# Nanobody designs against bacterial cytochrome c oxidase subunit II

The starting design is a nanobody that sits against a mostly loop-built surface of bacterial cytochrome c oxidase subunit II. All structures and outcomes here are computed predictions, with no assay behind them.

Target sequence: MKRRAFLALLVASAAWADEPAPRVIPISARKFEFSPAELELKLGEPVVLELTTEDVHMGFDAPALGLHADILPGRVARVPFTPDKPGSFEFACDVFCGSGHEEMSGVIKVRS

Starting nanobody: EVQLVESGGGLVQAGGSLRLSCVASGIDISTNIMAWYRQPPGNERDWVATIEGDLTVYADSVKGRFTVSRDNAKNTLYLQMNSLEPEDTATYYCWDVTSKIWGQGTLVTVSS

Backbone model:
Amino acid sequence: MKRRAFLALLVASAAWADEPAPRVIPISARKFEFSPAELELKLGEPVVLELTTEDVHMGFDAPALGLHADILPGRVARVPFTPDKPGSFEFACDVFCGSGHEEMSGVIKVRS
Amino acid sequence: EVQLVESGGGLVQAGGSLRLSCVASGIDISTNIMAWYRQPPGNERDWVATIEGDLTVYADSVKGRFTVSRDNAKNTLYLQMNSLEPEDTATYYCWDVTSKIWGQGTLVTVSS
Repeated sequence: MKRRAFLALLVASAAWADEPAPRVIPISARKFEFSPAELELKLGEPVVLELTTEDVHMGFDAPALGLHADILPGRVARVPFTPDKPGSFEFACDVFCGSGHEEMSGVIKVRS
Repeated sequence: EVQLVESGGGLVQAGGSLRLSCVASGIDISTNIMAWYRQPPGNERDWVATIEGDLTVYADSVKGRFTVSRDNAKNTLYLQMNSLEPEDTATYYCWDVTSKIWGQGTLVTVSS
């Protein structure tokens, strides 16, 4: 299977010509919360989520936006994303991290 | 049917070593993110180690003593446990993080 540069080109469209650098949004995970747990984005605003964990292997899943990452200790997971619809979209930890795991969630709000 | 089956647990004296195996059937784990967890008696299940491709990460309590690896030809995940301590007594589970499938567990008892 060939992995196409098309996805890199979509991400790199912010790197073509004079487009501004995407807004970097750090999100840290720890048992049993994301910080911040609420993001406000603008429709069409390119962002990069920079996900880290302070303790154990964590997950990040926002299925309505098609976003997923595994967050490993000592590494930064980077998720480029340009919101294409307004609304409120839940994200959650989808990797078992303990007894508070099921309540570990947040919301991405996209304004027109 | 998809399943993960751990083996290699048993009774060992402190300072000893064990190698755990997790054999997958019905699914190819060679490109999946795989993890080891353990559940000490009377406690909740805790993350031990994760392997993604060639990357390995470990909980602080096992760093330098435990090594996760896999043999893709045998569709098998391993956990080499050295310098075992009584605090390592637990049921050990493999977890296919990508497909969200748990193994059934193998008991390790470390006597002082």

Numbering runs sequentially along each chain, without an antibody scheme.

The nanobody's framework supplies much of the interface. Tyr37, Arg45 and Trp102 gather around target Phe96, Glu44 hydrogen-bonds to target Ser99, and Trp47 lies against target Val56, His57 and Pro73. In CDR1, Ile33 rests on target Asp70. In CDR2, Thr50 hydrogen-bonds to target His57 and joins Leu55 and Val57 against target Leu72, with Leu55 also reaching target Arg75. In CDR3, Val97 touches target His57, and Lys100 forms a salt bridge with target Asp94.

Every change is in the nanobody. Each design is compared with its parent, the best design up to that point.

## Threonine 50 to tryptophan, valine 57 to isoleucine

This design comes out far behind in the prediction. It has no reliable pose, so its contacts are unknown. Tryptophan lacks the hydroxyl that Thr50 offers target His57 and may be too bulky here, though Ile57 could also contribute.

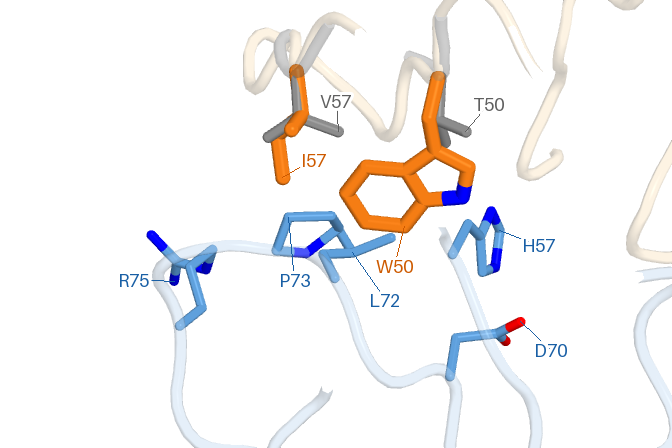
Trp50 and Ile57 laid onto the parent's pose near target His57 and Leu72, with old side chains gray, new ones orange and target residues blue. Dashes in these pictures mark polar contacts in a single prediction; the text follows the consensus of the predictions, so the two can differ.

## Isoleucine 33 to asparagine, threonine 50 to serine, valine 97 to glutamine

Together these are predicted to destabilize the complex. Asn33 adds a hydrogen bond to target Asp70, and Gln97 leaves target His57 to bond with target Asp70 and Asp94. Ser50 keeps its bond to target His57 but, lacking threonine's methyl, loses target Leu72. The new bonds may not repay the lost packing.

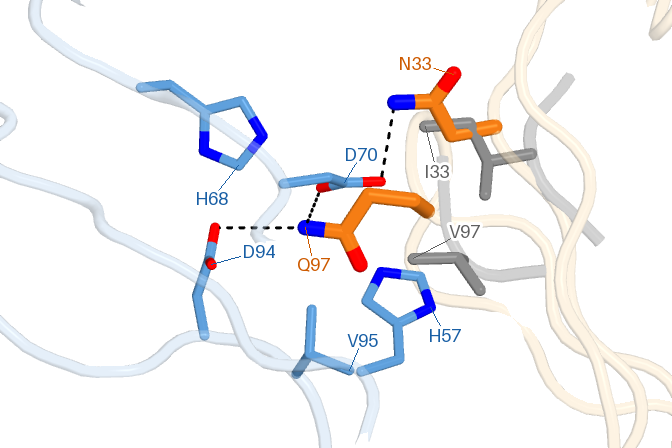
Gln97 and Asn33 near target His57, Asp70 and Asp94.

## Isoleucine 33 to lysine

The change is predicted to destabilize the complex severely. Ile33 lies against target Asp70, so a positive charge looks plausible, yet no dependable pose emerges. A long, charged side chain may not fit where a compact one sits.

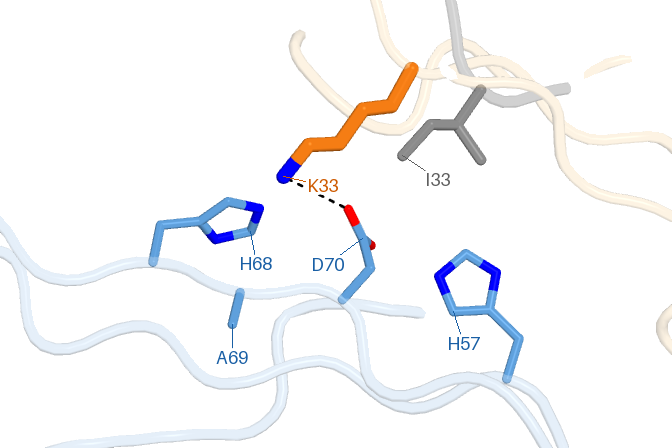
Lys33 with target His57 and Asp70.

## Isoleucine 33 to valine, glutamate 52 to aspartate

The pair comes out ahead in the prediction and becomes the parent. Val33 holds the contact with target Asp70 using one carbon fewer, while Asp52 gives up Glu52's faint touch on target Leu72. Both side chains shrink, but the contacts do not explain the gain.

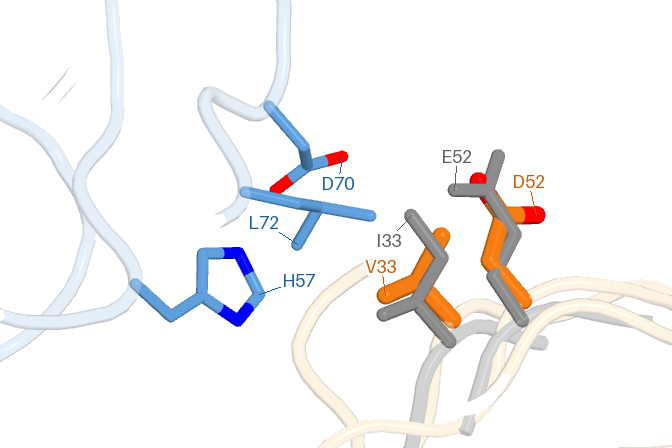
Val33 and Asp52 near target Asp70 and Leu72.

## Threonine 50 to isoleucine, tryptophan 95 to phenylalanine

A large destabilization is predicted, and the design finds no trustworthy pose. Isoleucine cannot make Thr50's hydrogen bond to target His57. Phenylalanine also offers less surface than Trp95, which lies against target Val95 and Phe96 in the parent. Either could be responsible.

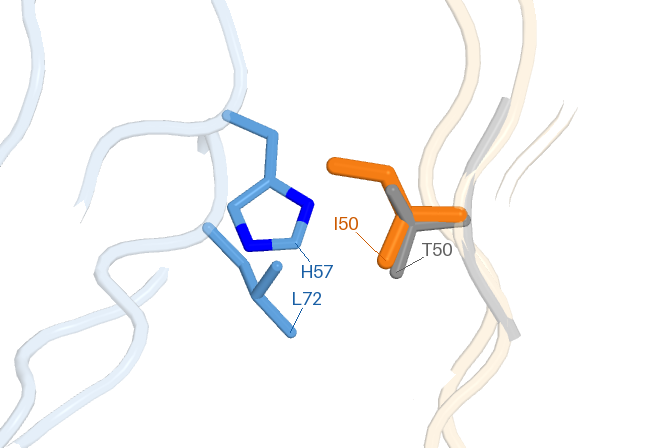
Ile50 laid onto the parent's pose beside target His57 and Leu72.

## Aspartate 52 to alanine, leucine 55 to tyrosine

These changes are predicted to stabilize the complex and are carried forward. Tyr55 keeps leucine's packing on target Leu72 and Arg75 and adds a hydrogen bond to the backbone of target Pro73. Nanobody Val57 shifts from target Leu72 to Pro73, and Glu44 loses a bond to target Ser99. Since Ala52 only grazes target Leu72, the tyrosine is the likelier contributor, though it is not tested alone.

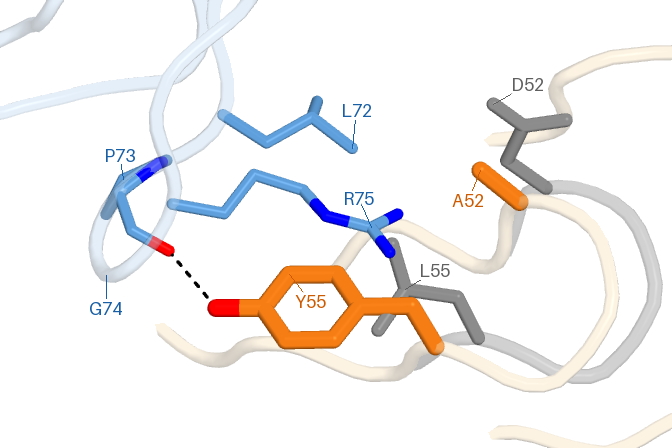
Tyr55 and Ala52 near target Leu72, Pro73 and Arg75.

## Valine 97 to serine

Serine comes out ahead in the prediction, giving a new parent. Position 97 trades packing on target His57 for a hydrogen bond to target Asp70, while nanobody Tyr37 loses its bond to the backbone of target Phe96. This change stands alone, and it suggests that a small hydroxyl suits the nearby carboxylate better than a hydrophobic branch does.

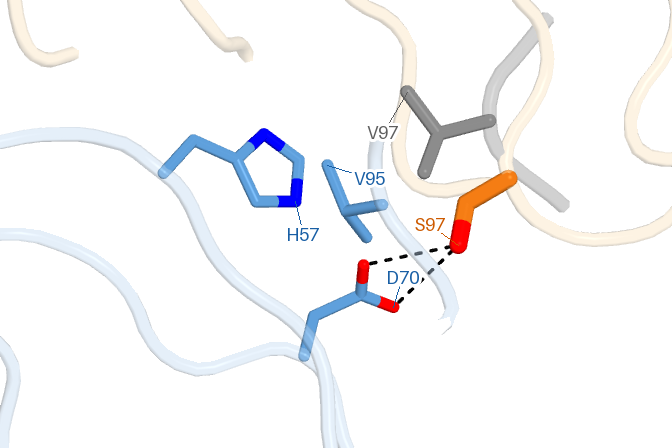
Ser97 among target His57, Asp70 and Val95.

## Tyrosine 55 to histidine, valine 57 to isoleucine

The prediction puts this design far behind. His55 hydrogen-bonds to target Arg75 but loses target Leu72 and the backbone bond to target Pro73. Ile57 spreads across all these residues, apparently without making up for the tyrosine.

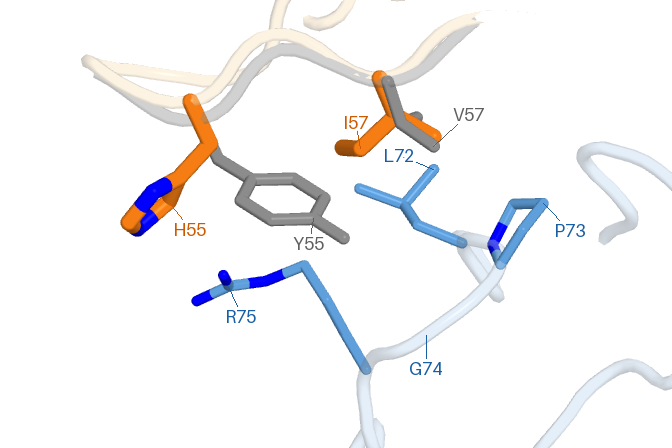
His55 and Ile57 beside target Leu72, Pro73 and Arg75.

## Aspartate 54 to glycine, tyrosine 55 to leucine, serine 97 to valine

This combination is predicted to destabilize the complex. Leu55 retains only target Arg75, and Val97 packs against target His57 and Val95 instead of bonding to target Asp70. Position 54 has no lasting contact either way. Nanobody Tyr37 regains its hold on target Phe96, but the hydrogen bonds lost at 55 and 97 probably matter more.

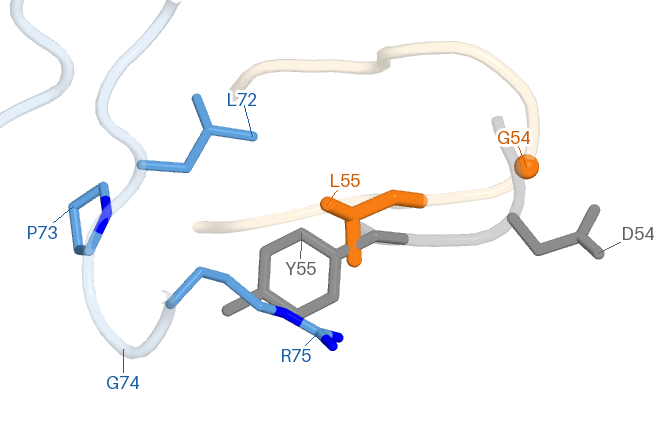
Leu55 and Gly54 near target Leu72, Pro73 and Arg75.

## Alanine 35 to valine, serine 97 to asparagine

The design falls far behind its parent in the prediction. Asn97 still hydrogen-bonds to target Asp70, and Val35, like alanine, only brushes target His57. The contacts offer no explanation, although both side chains grow and crowding is possible.

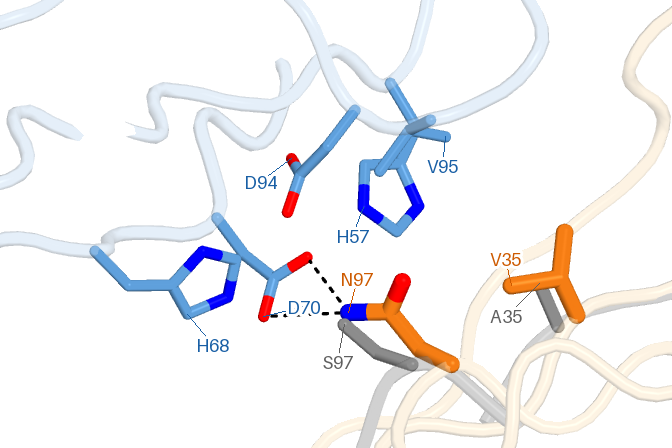
Asn97 and Val35 near target His57 and Asp70.

## Threonine 31 to asparagine, alanine 52 to aspartate, tyrosine 55 to glutamate

These come out behind in the prediction. Glu55 forms a salt bridge with target Arg75 but gives up target Leu72 and Pro73, and nanobody Val57 also leaves target Pro73. Asp52 scarcely reaches the target, and Asn31 makes no stable contact. Charge pairing at 55 seems a poor exchange for the tyrosine.

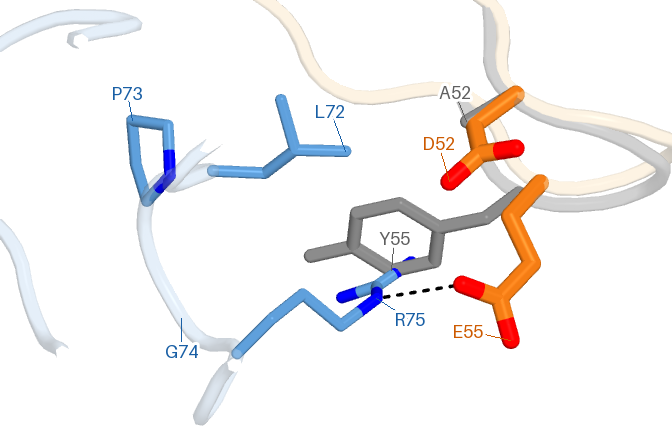
Glu55 and Asp52 near target Leu72 and Arg75.

## Tyrosine 55 to alanine, serine 97 to threonine

The pair is predicted to destabilize the complex. Ala55 hardly reaches target Arg75, and Thr97, despite its hydroxyl, loses the bond to target Asp70. Framework contacts shift too, with Tyr37 gaining target Phe96 and Arg45 losing it. Both changed positions lose their hold, so neither can be singled out.

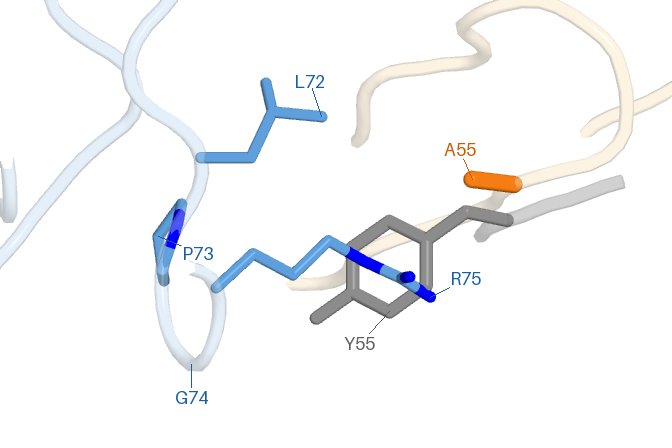
Ala55 facing target Leu72, Pro73 and Arg75.

## Tyrosine 55 to isoleucine, tryptophan 95 to aspartate

Here the complex is predicted to be greatly destabilized. Ile55 keeps only target Arg75, and Asp95 loses the tryptophan's contact with target Val95. Replacing a large aromatic with a charge beside a hydrophobic patch is likely costly, and might also disturb the nanobody's fold.

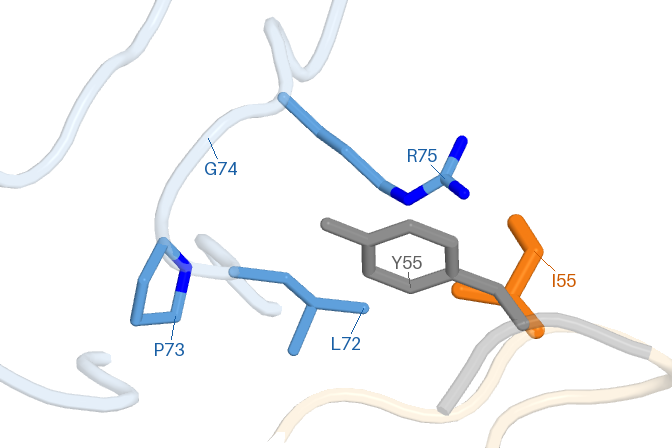
Ile55 beside target Leu72, Pro73 and Arg75.

## Valine 33 to isoleucine, tyrosine 55 to threonine, serine 97 to lysine

This design comes out far behind in the prediction. Lys97 makes salt bridges with target Asp70 and Asp94, and Ile33 still rests on target Asp70. Thr55, however, keeps only target Arg75. The new charge pairs apparently cannot offset losing tyrosine, or they bring crowding of their own.

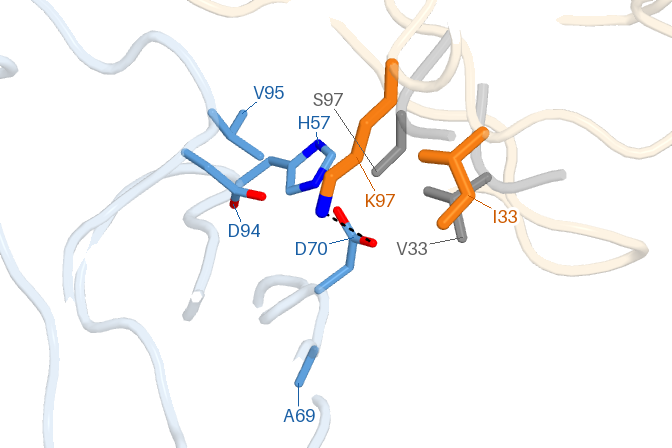
Lys97 and Ile33 near target Asp70, Asp94 and Val95.

## Aspartate 28 to threonine, alanine 52 to aspartate, serine 99 to asparagine

The three changes are predicted to stabilize the complex, and this design becomes the parent. Where Ala52 only grazes the target, Asp52 forms a salt bridge with target Arg75. Nanobody positions 28 and 99 make no lasting contact before or after, and Trp95 loses target Val95. The bridge is a plausible cause, though not isolated. Aspartate does not make it in the earlier designs with Leu55 or Glu55, so it may depend on Tyr55.

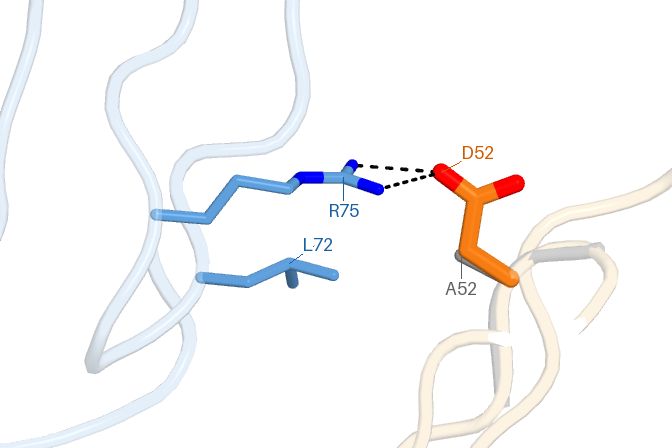
Asp52 with target Leu72 and Arg75.

## Tyrosine 55 to histidine, lysine 100 to phenylalanine

In the prediction, this pair lands far behind. His55 touches only target Arg75. Phe100 lies against target His68 and Asp94 but cannot replace lysine's salt bridge to the aspartate. Both losses probably count.

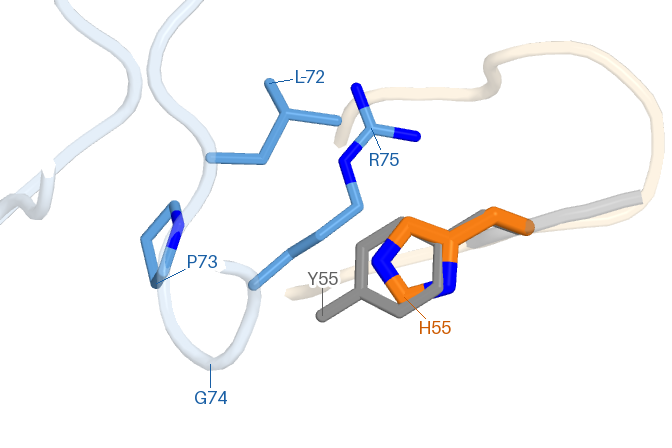
His55 near target Leu72, Pro73 and Arg75.

## Valine 33 to threonine, tyrosine 55 to arginine

These changes are predicted to destabilize the complex sharply. Thr33 preserves the contact with target Asp70. Arg55 loses target Leu72 and Pro73 and brings its positive charge close to target Arg75, so repulsion probably compounds the lost packing.

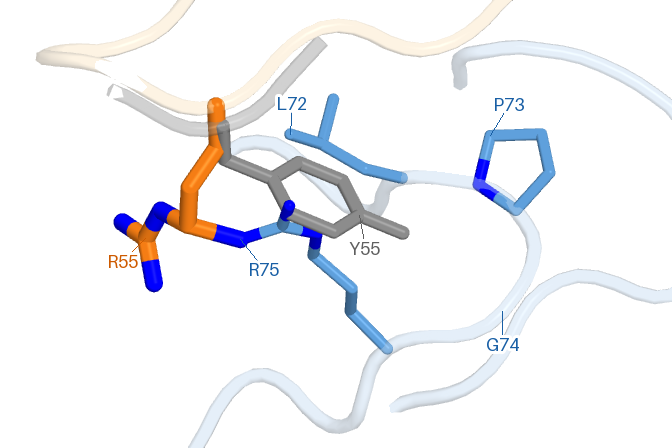
Arg55 beside target Leu72, Pro73 and Arg75.

## Threonine 50 to phenylalanine, tyrosine 55 to aspartate

The design comes out far behind in the prediction, with no credible pose. It removes both the hydroxyl that bonds to target His57 and the ring that covers target Leu72 and Arg75. As with tryptophan and isoleucine, a larger hydrophobic residue at 50 accompanies loss of the pose, though always alongside another change.

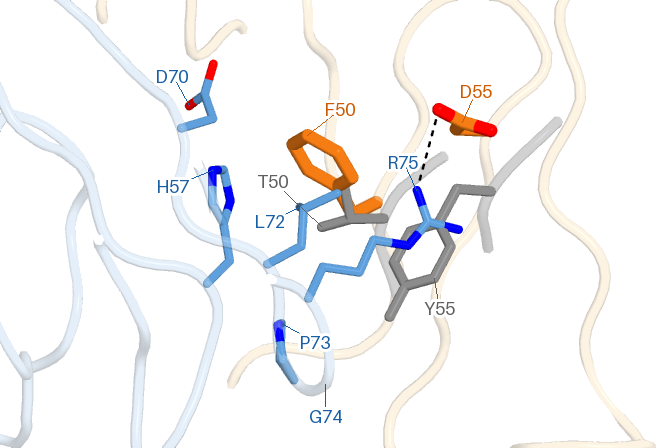
Phe50 and Asp55 laid onto the parent's pose near target His57, Leu72 and Arg75.

## The best design and what the target wants

The best design carries Thr28, Val33, Asp52, Tyr55, Ser97 and Asn99. It comes out far ahead of the starting nanobody in the prediction, with a confidently modelled interface.

Final nanobody: EVQLVESGGGLVQAGGSLRLSCVASGITISTNVMAWYRQPPGNERDWVATIDGDYTVYADSVKGRFTVSRDNAKNTLYLQMNSLEPEDTATYYCWDSTNKIWGQGTLVTVSS

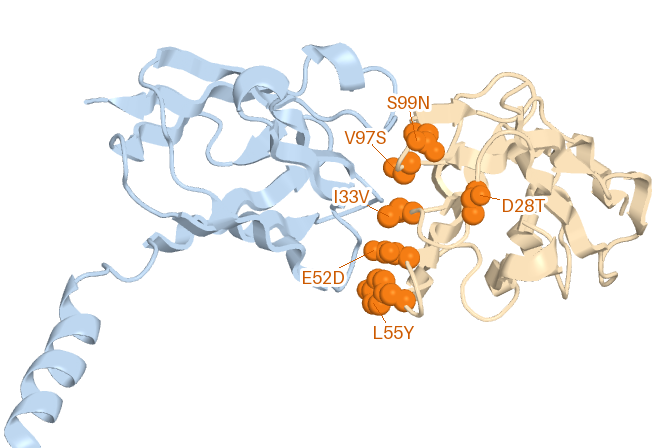
The whole final complex, with the target pale blue, the nanobody pale orange and side chains that differ from the start as orange spheres.

The predictions favor small side chains facing target His57 and Asp70. Thr50 bonds to the histidine while packing on target Leu72, Val33 rests on the aspartate, and Ser97 bonds to both in the final model. At target Leu72, Pro73 and Arg75 they favor Tyr55, which combines broad packing with a backbone hydrogen bond, supported by nanobody Val57 on the proline and Asp52 paired with the arginine.

The preferred design also keeps Lys100 paired with target Asp94, and keeps Trp95. Its framework holds Trp47 against target Val56, His57 and Pro73, Arg45 against target Phe96, and Glu44 against target Gly98 and Ser99.

The predictions argue against lysine at 33, bulky hydrophobic residues at 50, anything larger than serine at 97, and replacing Tyr55, though most of this evidence comes from combined changes. An added hydrogen bond or salt bridge appears to help only when the surrounding fit is preserved.